Designing a minibinder for an Oenococcus DUF2187 domain

The target is a DUF2187 domain-containing protein from Oenococcus.

Target sequence: MPLKPNELAEQNSRFRVGDVLLAEPYGGLQHPITGQVERIYEHSLLIEITDNQKDDQITVTEMNHRAVVPMDSVEIIKRGPKPKKTETDDDA

Starting binder, 91 residues: SKLEEKVRKEVEKIVKEFSKKYPDSKQIIELLKQLLYDYFYLKLEEEEYEEEGESLKEAIEELKETIKIFEQQLKQVVKKLEKEEKKAKKQ

Computed backbone of the complex, before any changes:
């Protein structure tokens, strides 16, 4: 059974949904932010911003506390929950 | 691929126009270029999902929301360029 494109990107990625990241400034942000991974794409991540510096507050609010960040400028500081392994499927 | 070449041409056109307007903001322009490539690759991913049919309807809607958020990030980078232009004029 073939994986969907986003599921394949997640399977081959060092990230998983729920990872908490420290991200360097990107886009209109002036300071590093902390965020939790919501979606994993081939070259970037959608995160929910959970901590930001005061000078970025207006920008963060305008972005609805979500940001796309590049994978090469983030650090994982807490791992999300381990994906469930299905035991009813054939071996991959 | 033809799609990757189309993306490259569109990004290069946009970057060239911004580089002419903001010649002293090379670092921010490189950030904009990176964001534009990432943005257009998400758009290609959206088209790929749509070609696979309605079974990906929820994923397509989520990706469209992600693209809108990225568009706000592009707007913030443009604001940074405008702010640097004002600073340069004050000198």

The structures here, and every verdict on binding, are computed predictions; nothing has been measured at the bench.

Q: The first trial makes one substitution in the binder's third helix, T66->R. The model cannot yet settle how the starting binder sits on the target, so no contacts can be listed for T66. What should a long, positive side chain do in place of a small, neutral one?

A: The substitution is predicted to be deleterious, and the starting design stays as the reference. R66 has no dependable contacts either, so the structures do not explain the loss. Arginine's added size and charge may simply not suit this position.

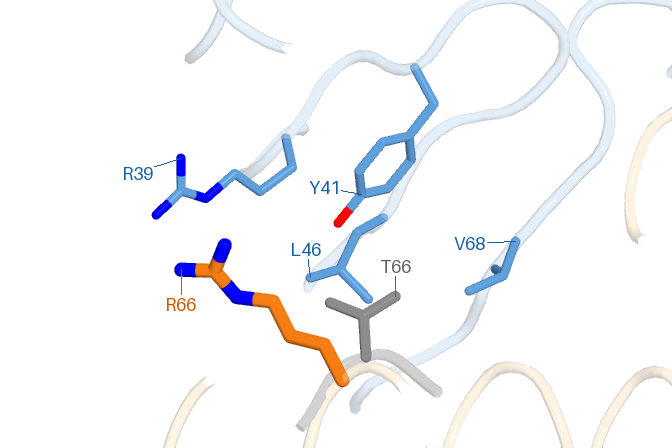
Close-up of T66->R, with the old side chain in gray, the new one in orange and the target's R39, Y41, L46 and V68 in blue. Here and below, any dashes link polar atoms that lie close in one sampled model; the description keeps to bonds found in a majority of the models.

Q: Now take Q73->A, also in the third helix and again tried on the starting design. The old glutamine's contacts are as uncertain as those of T66. Does it matter if its polar side chain is cut back to a methyl group?

A: It seems to: the model gives a predicted loss, and the reference is unchanged. No trustworthy contacts appear for A73. One plausible reading is that alanine is too short, and lacks the polar group, to do what glutamine can do.

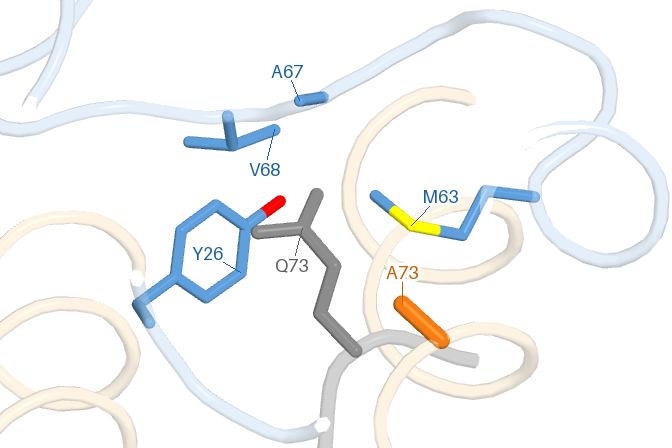
Close-up of Q73->A, with the target's Y26, M63, A67 and V68.

Q: The next trial pairs D38->E in the second helix with F70->L in the third. Neither old residue has a contact we can rely on. One substitution lengthens an acid; the other trades an aromatic ring for a smaller greasy chain. What happens?

A: A large predicted gain follows, and the pair becomes the new reference. The binder now has a settled pose, in which L70 packs against the target's V68. E38 lies near the target's E42, a like charge that should not help by itself. Leucine may fit V68 better than the bulkier ring, but the two substitutions came together, so neither can claim the credit.

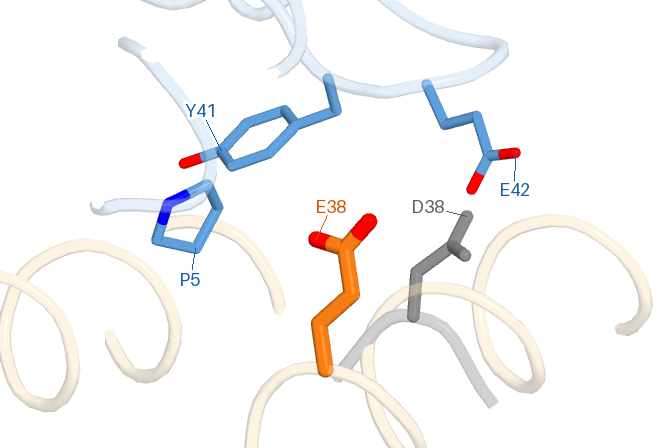
Close-up of D38->E, with the old binder laid onto the new pose and the target's P5, Y41 and E42 shown.

Q: Consider E52->M + T66->V. E52 sits in a loop without a steady target contact. T66 hydrogen-bonds to the target's Y41 and packs on Y41 and L46. Can more greasy surface replace that hydrogen bond?

A: The pair is predicted to be deleterious, so it is not carried forward. M52 now packs on the target's P2, and V66 rests on Y41, L46 and V68. Nearby, binder E62 exchanges its salt bridge with R39 for one with K4, while E65 picks up R39. Valine cannot make threonine's side-chain hydrogen bond, which may outweigh the added packing.

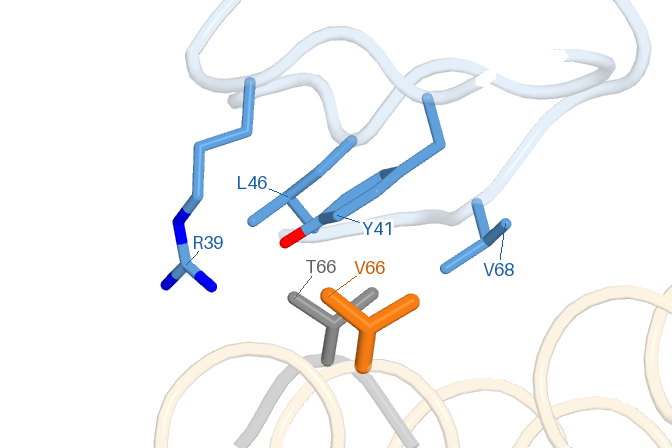
Close-up of T66->V, with the target's R39, Y41, L46 and V68.

Q: What if two charged residues in the third helix go at once, E62->L + K79->H? E62 packs on the target's R39 and forms a salt bridge with it; K79 forms one with the target's E62.

A: The model calls this neutral, and the reference stays as it was. L62 still packs on R39, but H79 has no lasting contact, and binder Q76 loses its hydrogen bond to T59. Both salt bridges are gone at little predicted cost, so perhaps neither contributes much in this setting.

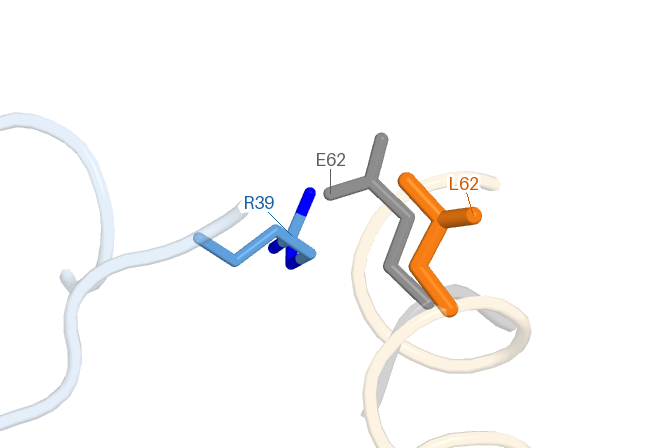
Close-up of E62->L, with the target's R39.

Q: Here the trial is E45->Q + Q73->Y. E45, in the second helix, has no steady contact. Q73 packs on the target's M63, A67 and V68, and its side chain hydrogen-bonds to V68's backbone. Would an aromatic ring serve better there?

A: There is a large predicted loss, and the pair is dropped. The settled pose disappears, leaving no new contacts to read. Tyrosine's bulk may not fit where glutamine did, though the change at 45 was made at the same time.

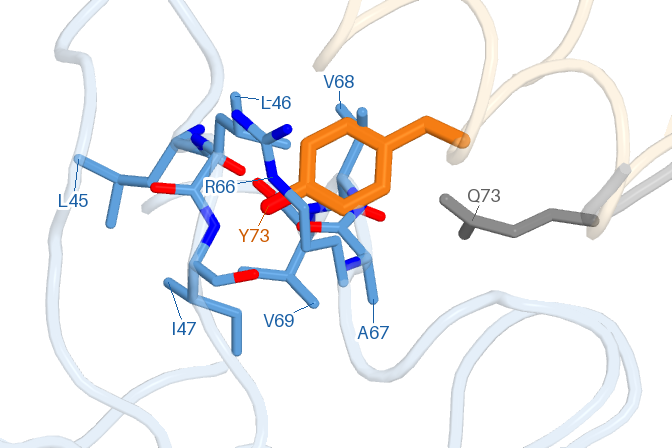
Close-up of Q73->Y, with the variant laid onto the earlier design's pose and the target's L45, L46, I47, R66, A67, V68 and V69 shown.

Q: A single substitution comes next: L56->Y, near the start of the third helix. The leucine has no steady hold on the target. Is there anything to win at such a position?

A: Yes, the substitution is predicted to be beneficial, and it joins the reference. Y56 itself shows no steady contact here. Elsewhere, the side chain of Q72 gains a hydrogen bond to the backbone of the target's E62, while Q76 loses one to T59. These contacts do not clearly account for the gain.

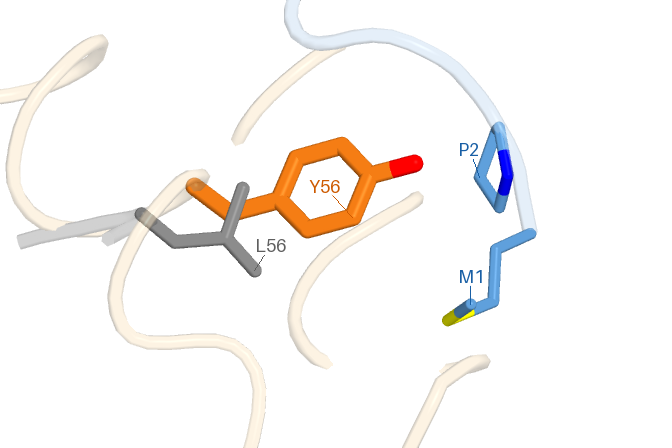
Close-up of L56->Y, with the target's M1 and P2.

Q: Two more third-helix positions change together, L63->I + Q76->Y. L63 packs on the target's Y41. Q76 packs on T59 and M63 and hydrogen-bonds to E62. What might a subtle reshaping and a larger ring do?

A: The model shows a predicted gain, and both substitutions enter the reference. I63 keeps its place on Y41. Y76 retains the old contacts and adds packing on E62, while Y56 now reaches P5. The salt bridges from binder E58 to K4 and from K79 to E62 are lost. Tyrosine's broader surface may help, but the pairing leaves its share unknown.

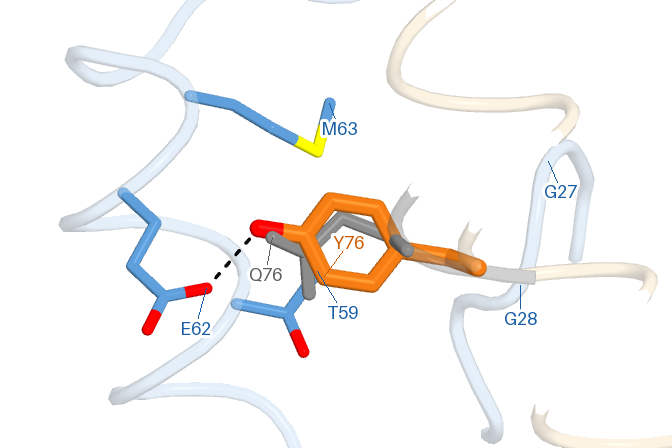
Close-up of Q76->Y, with the target's G27, G28, T59, E62 and M63.

Q: Suppose acids replace two interface residues, L35->E + Q73->E. L35, in the second helix, packs on the target's Y41. Q73 packs on G27, M63, A67 and V68 and hydrogen-bonds to V68's backbone. Can the site accept the charges?

A: Apparently not: the predicted loss is large, and the reference holds. No reliable pose remains. Placing negative charge where the old side chains met mostly uncharged surface is a likely cause, though the trial cannot say which substitution hurts more.

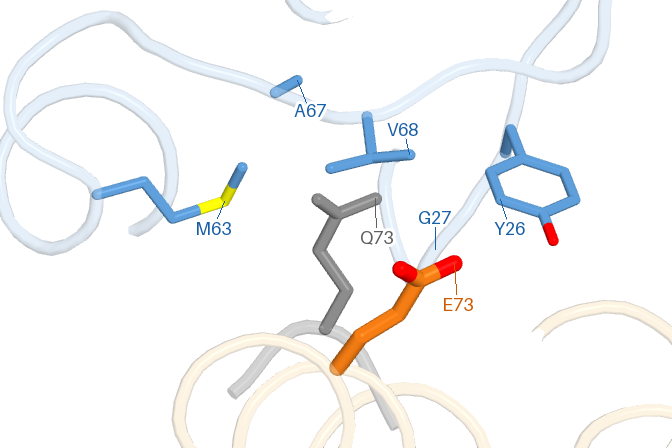
Close-up of Q73->E, with the variant laid onto the earlier design's pose and the target's Y26, G27, M63, A67 and V68 shown.

Q: What follows from K33->S + Y76->Q? K33, in the second helix, has no steady contact. Y76 packs on the target's T59, E62 and M63 and hydrogen-bonds to E62.

A: The pair is predicted to be strongly deleterious and is set aside. S33 touches nothing steadily. Q76 keeps the hydrogen bond and the packing on T59 and M63 but gives up the packing on E62. Contacts from L31 to H43, E38 to E42 and A59 to P5 vanish too. Glutamine's smaller surface may be part of the reason.

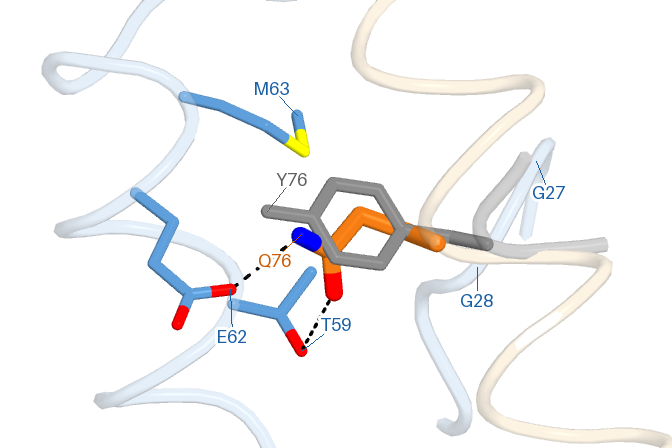
Close-up of Y76->Q, with the target's G27, G28, T59, E62 and M63.

Q: Now L31->Q + E65->L, which puts a polar group where there was a greasy one, and the reverse. L31, in the second helix, packs on the target's Y26, H43, S44 and P70. E65, in the third, forms salt bridges with R39 and R66.

A: The result is predicted to be neutral, so the reference does not move. Q31 still packs on Y26 and S44, and it hydrogen-bonds to Y26 and to the backbone of V69. L65 has no steady contact. The new hydrogen bonds may offset the lost packing and salt bridges.

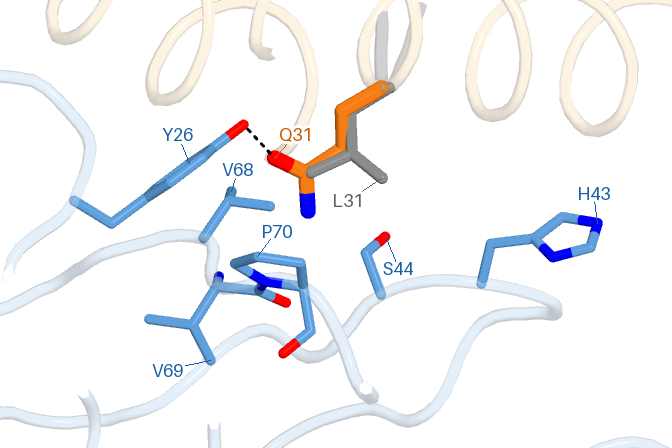
Close-up of L31->Q, with the target's Y26, H43, S44, V68, V69 and P70.

Q: Phenylalanine enters twice in L35->F + Y56->F. L35 packs on the target's Y41, and Y56 on P5. Is a ring welcome at 35, and does 56 need its hydroxyl?

A: The trial brings a large predicted loss, and neither substitution is kept. F35 leaves Y41 and only grazes V68; F56 moves to P2. L31 and Q34 lose H43, and E38 loses Y41. The larger ring at 35 may disturb the second helix's packing, but the question about the hydroxyl stays open.

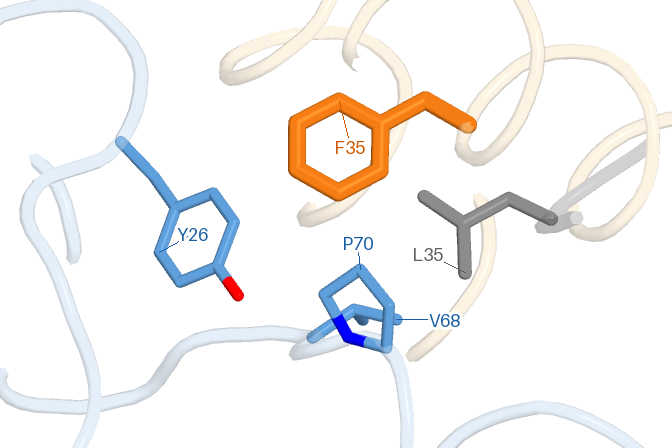
Close-up of L35->F, with the old binder laid onto the new pose and the target's Y26, V68 and P70 shown.

Q: Position 70 returns, this time alone: L70->F. The leucine packs on the target's V68. Does the aromatic ring do as well on the present reference?

A: No, it is predicted to be strongly deleterious, and leucine stays. F70 finds no steady contact, the whole pose shifts, and the second helix loses packing on Y26, H43 and S44. The ring is probably too large for this spot.

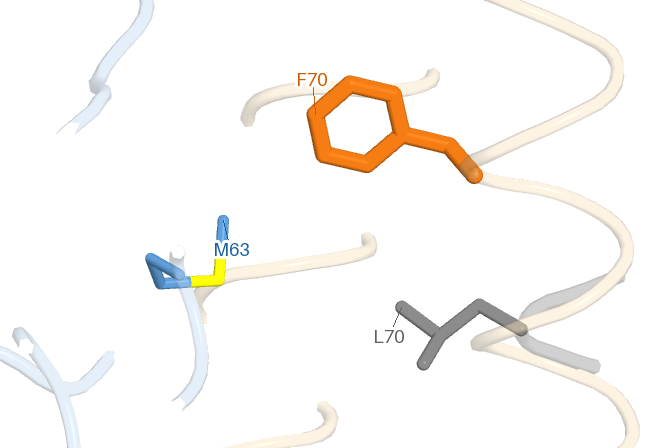
Close-up of L70->F, with the old binder laid onto the new pose and the target's M63 shown.

Q: In E62->I + K80->L, two charged third-helix residues become greasy. E62 hydrogen-bonds to the target's N6, packs on R39 and makes a backbone hydrogen bond to R39. K80 merely grazes G28, L29 and Q30.

A: A large loss is predicted, and the pair is rejected. I62 keeps only the packing on R39, while L80 packs on G28 and Q30. Contacts with E42, K4 and P5 disappear elsewhere. Isoleucine cannot replace the side-chain hydrogen bond to N6, which may contribute to the loss.

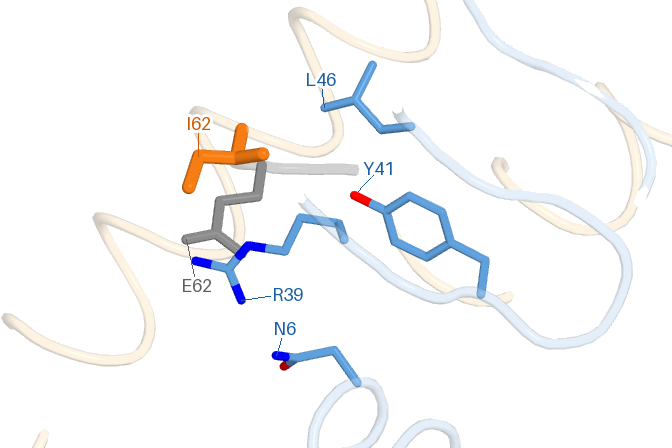
Close-up of E62->I, with the target's N6, R39, Y41 and L46.

Q: How about L31->F + S55->A? L31 packs on the target's Y26, H43, S44 and P70; S55, early in the third helix, packs on K4.

A: The outcome is strongly deleterious by prediction, and the reference stands. F31 keeps only Y26, A55 has no steady contact, and the pose shifts. E38 gains S44, but L35 loses Y41. The ring's size may be hard to accommodate at 31, though S55->A could also play a part.

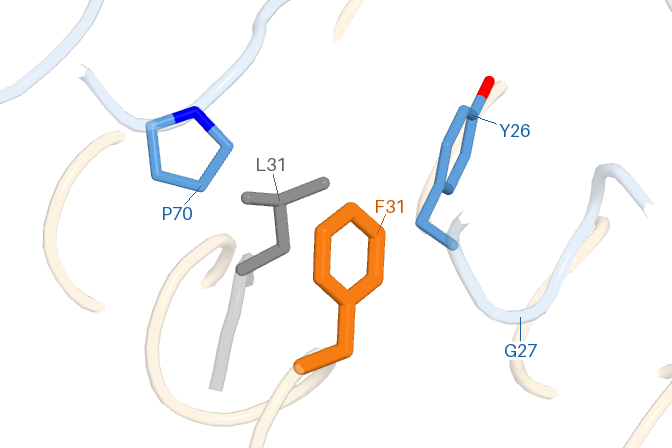
Close-up of L31->F, with the old binder laid onto the new pose and the target's Y26, G27 and P70 shown.

Q: Next is T66->D + Y76->Q. T66 hydrogen-bonds to the target's R39 and Y41 and packs on Y41. Y76 packs on T59, E62 and M63 and hydrogen-bonds to E62. Might an acid near R39 pay its way?

A: The prediction says no, with a large loss, and the pair goes no further. The model finds no dependable pose, so the contacts cannot tell us why. A charge may be unwelcome beside Y41, but the change at 76 is mixed in.

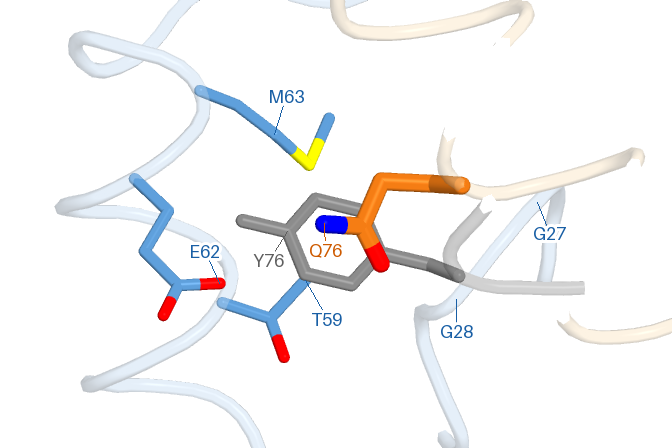
Close-up of Y76->Q, made together with T66->D, with the target's G27, G28, T59, E62 and M63.

Q: T66->I isolates that position. Threonine's contacts are those just described, and isoleucine is somewhat larger and wholly nonpolar. Is shape enough?

A: It is not, according to the model: this lone substitution brings a large predicted loss, and T66 remains. The pose is no longer settled. Isoleucine's side chain cannot hydrogen-bond to R39 or Y41, which is a likely reason.

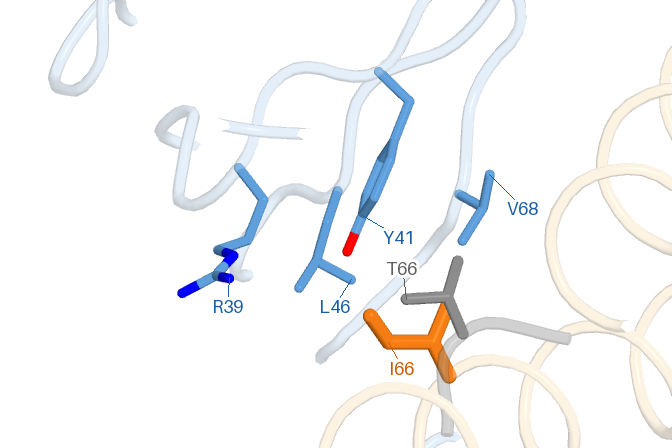
Close-up of T66->I, with the target's R39, Y41, L46 and V68.

Q: Consider E38->R + E62->L. E38 packs on the target's Y41 and E42 and hydrogen-bonds to E42's backbone, despite the like charge nearby. E62 hydrogen-bonds to N6, packs on R39 and makes a backbone hydrogen bond to R39. Does reversing the charge at 38 help?

A: The pair is predicted to be deleterious, and the reference is retained. R38 packs only on Y41, L62 only on R39, and S55 loses K4. The lost hydrogen bonds may cost more than removing the like charge saves.

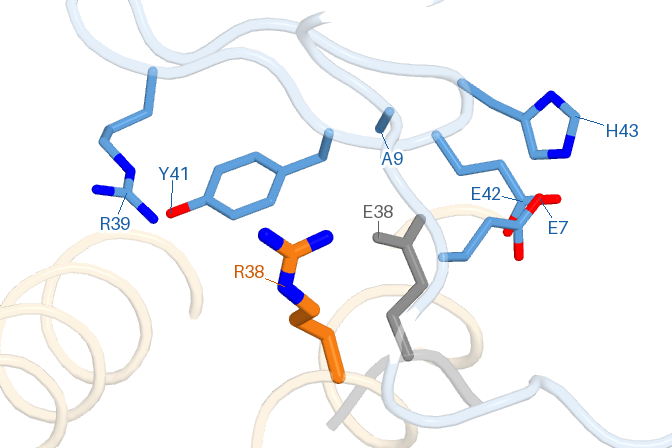
Close-up of E38->R, with the target's E7, A9, R39, Y41, E42 and H43.

The overall best design is therefore the reference reached with L63->I + Q76->Y. It carries D38->E, L56->Y, L63->I, F70->L and Q76->Y, and the model gives it a large predicted gain over the start, with a confident interface.

Best design: SKLEEKVRKEVEKIVKEFSKKYPDSKQIIELLKQLLYEYFYLKLEEEEYEEEGESYKEAIEEIKETIKILEQQLKYVVKKLEKEEKKAKKQ

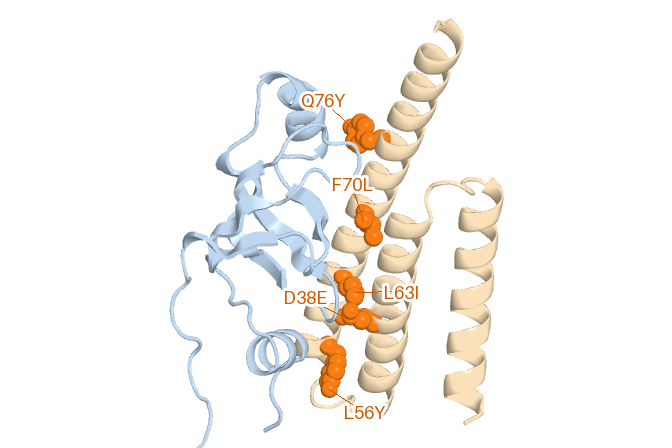
The whole final complex, with the target in pale blue, the binder in pale orange and the side chains that differ from the start as orange spheres.

What does this target want from a binder? The predictions favor two neighboring helices, the third carrying most of the contacts. At 66, keep threonine, small and able to hydrogen-bond to R39 and Y41; arginine, valine, aspartate and isoleucine all fare worse, two of them in pairs. At 70, use leucine against V68 and avoid phenylalanine, which loses when tested alone. At 73, keep glutamine, which reaches V68's backbone; alanine alone is worse, and tyrosine and glutamate fail in pairs. At 76, tyrosine looks better than glutamine beside T59, E62 and M63, though only paired trials say so.

On the second helix, leucine at 35 suits Y41, while glutamate and phenylalanine accompany large losses. Position 31 seems to tolerate glutamine but perhaps not phenylalanine. Glutamate at 38 is favored over arginine, again from pairs. At 56, tyrosine beats leucine on its own, for reasons the contacts leave unclear. At 62, glutamate is the safer choice, since greasy replacements range from neutral to strongly deleterious depending on their partners. Above all, the predictions advise against extra bulk or new charge where the helices already fit closely, and against giving up hydrogen bonds for grease alone.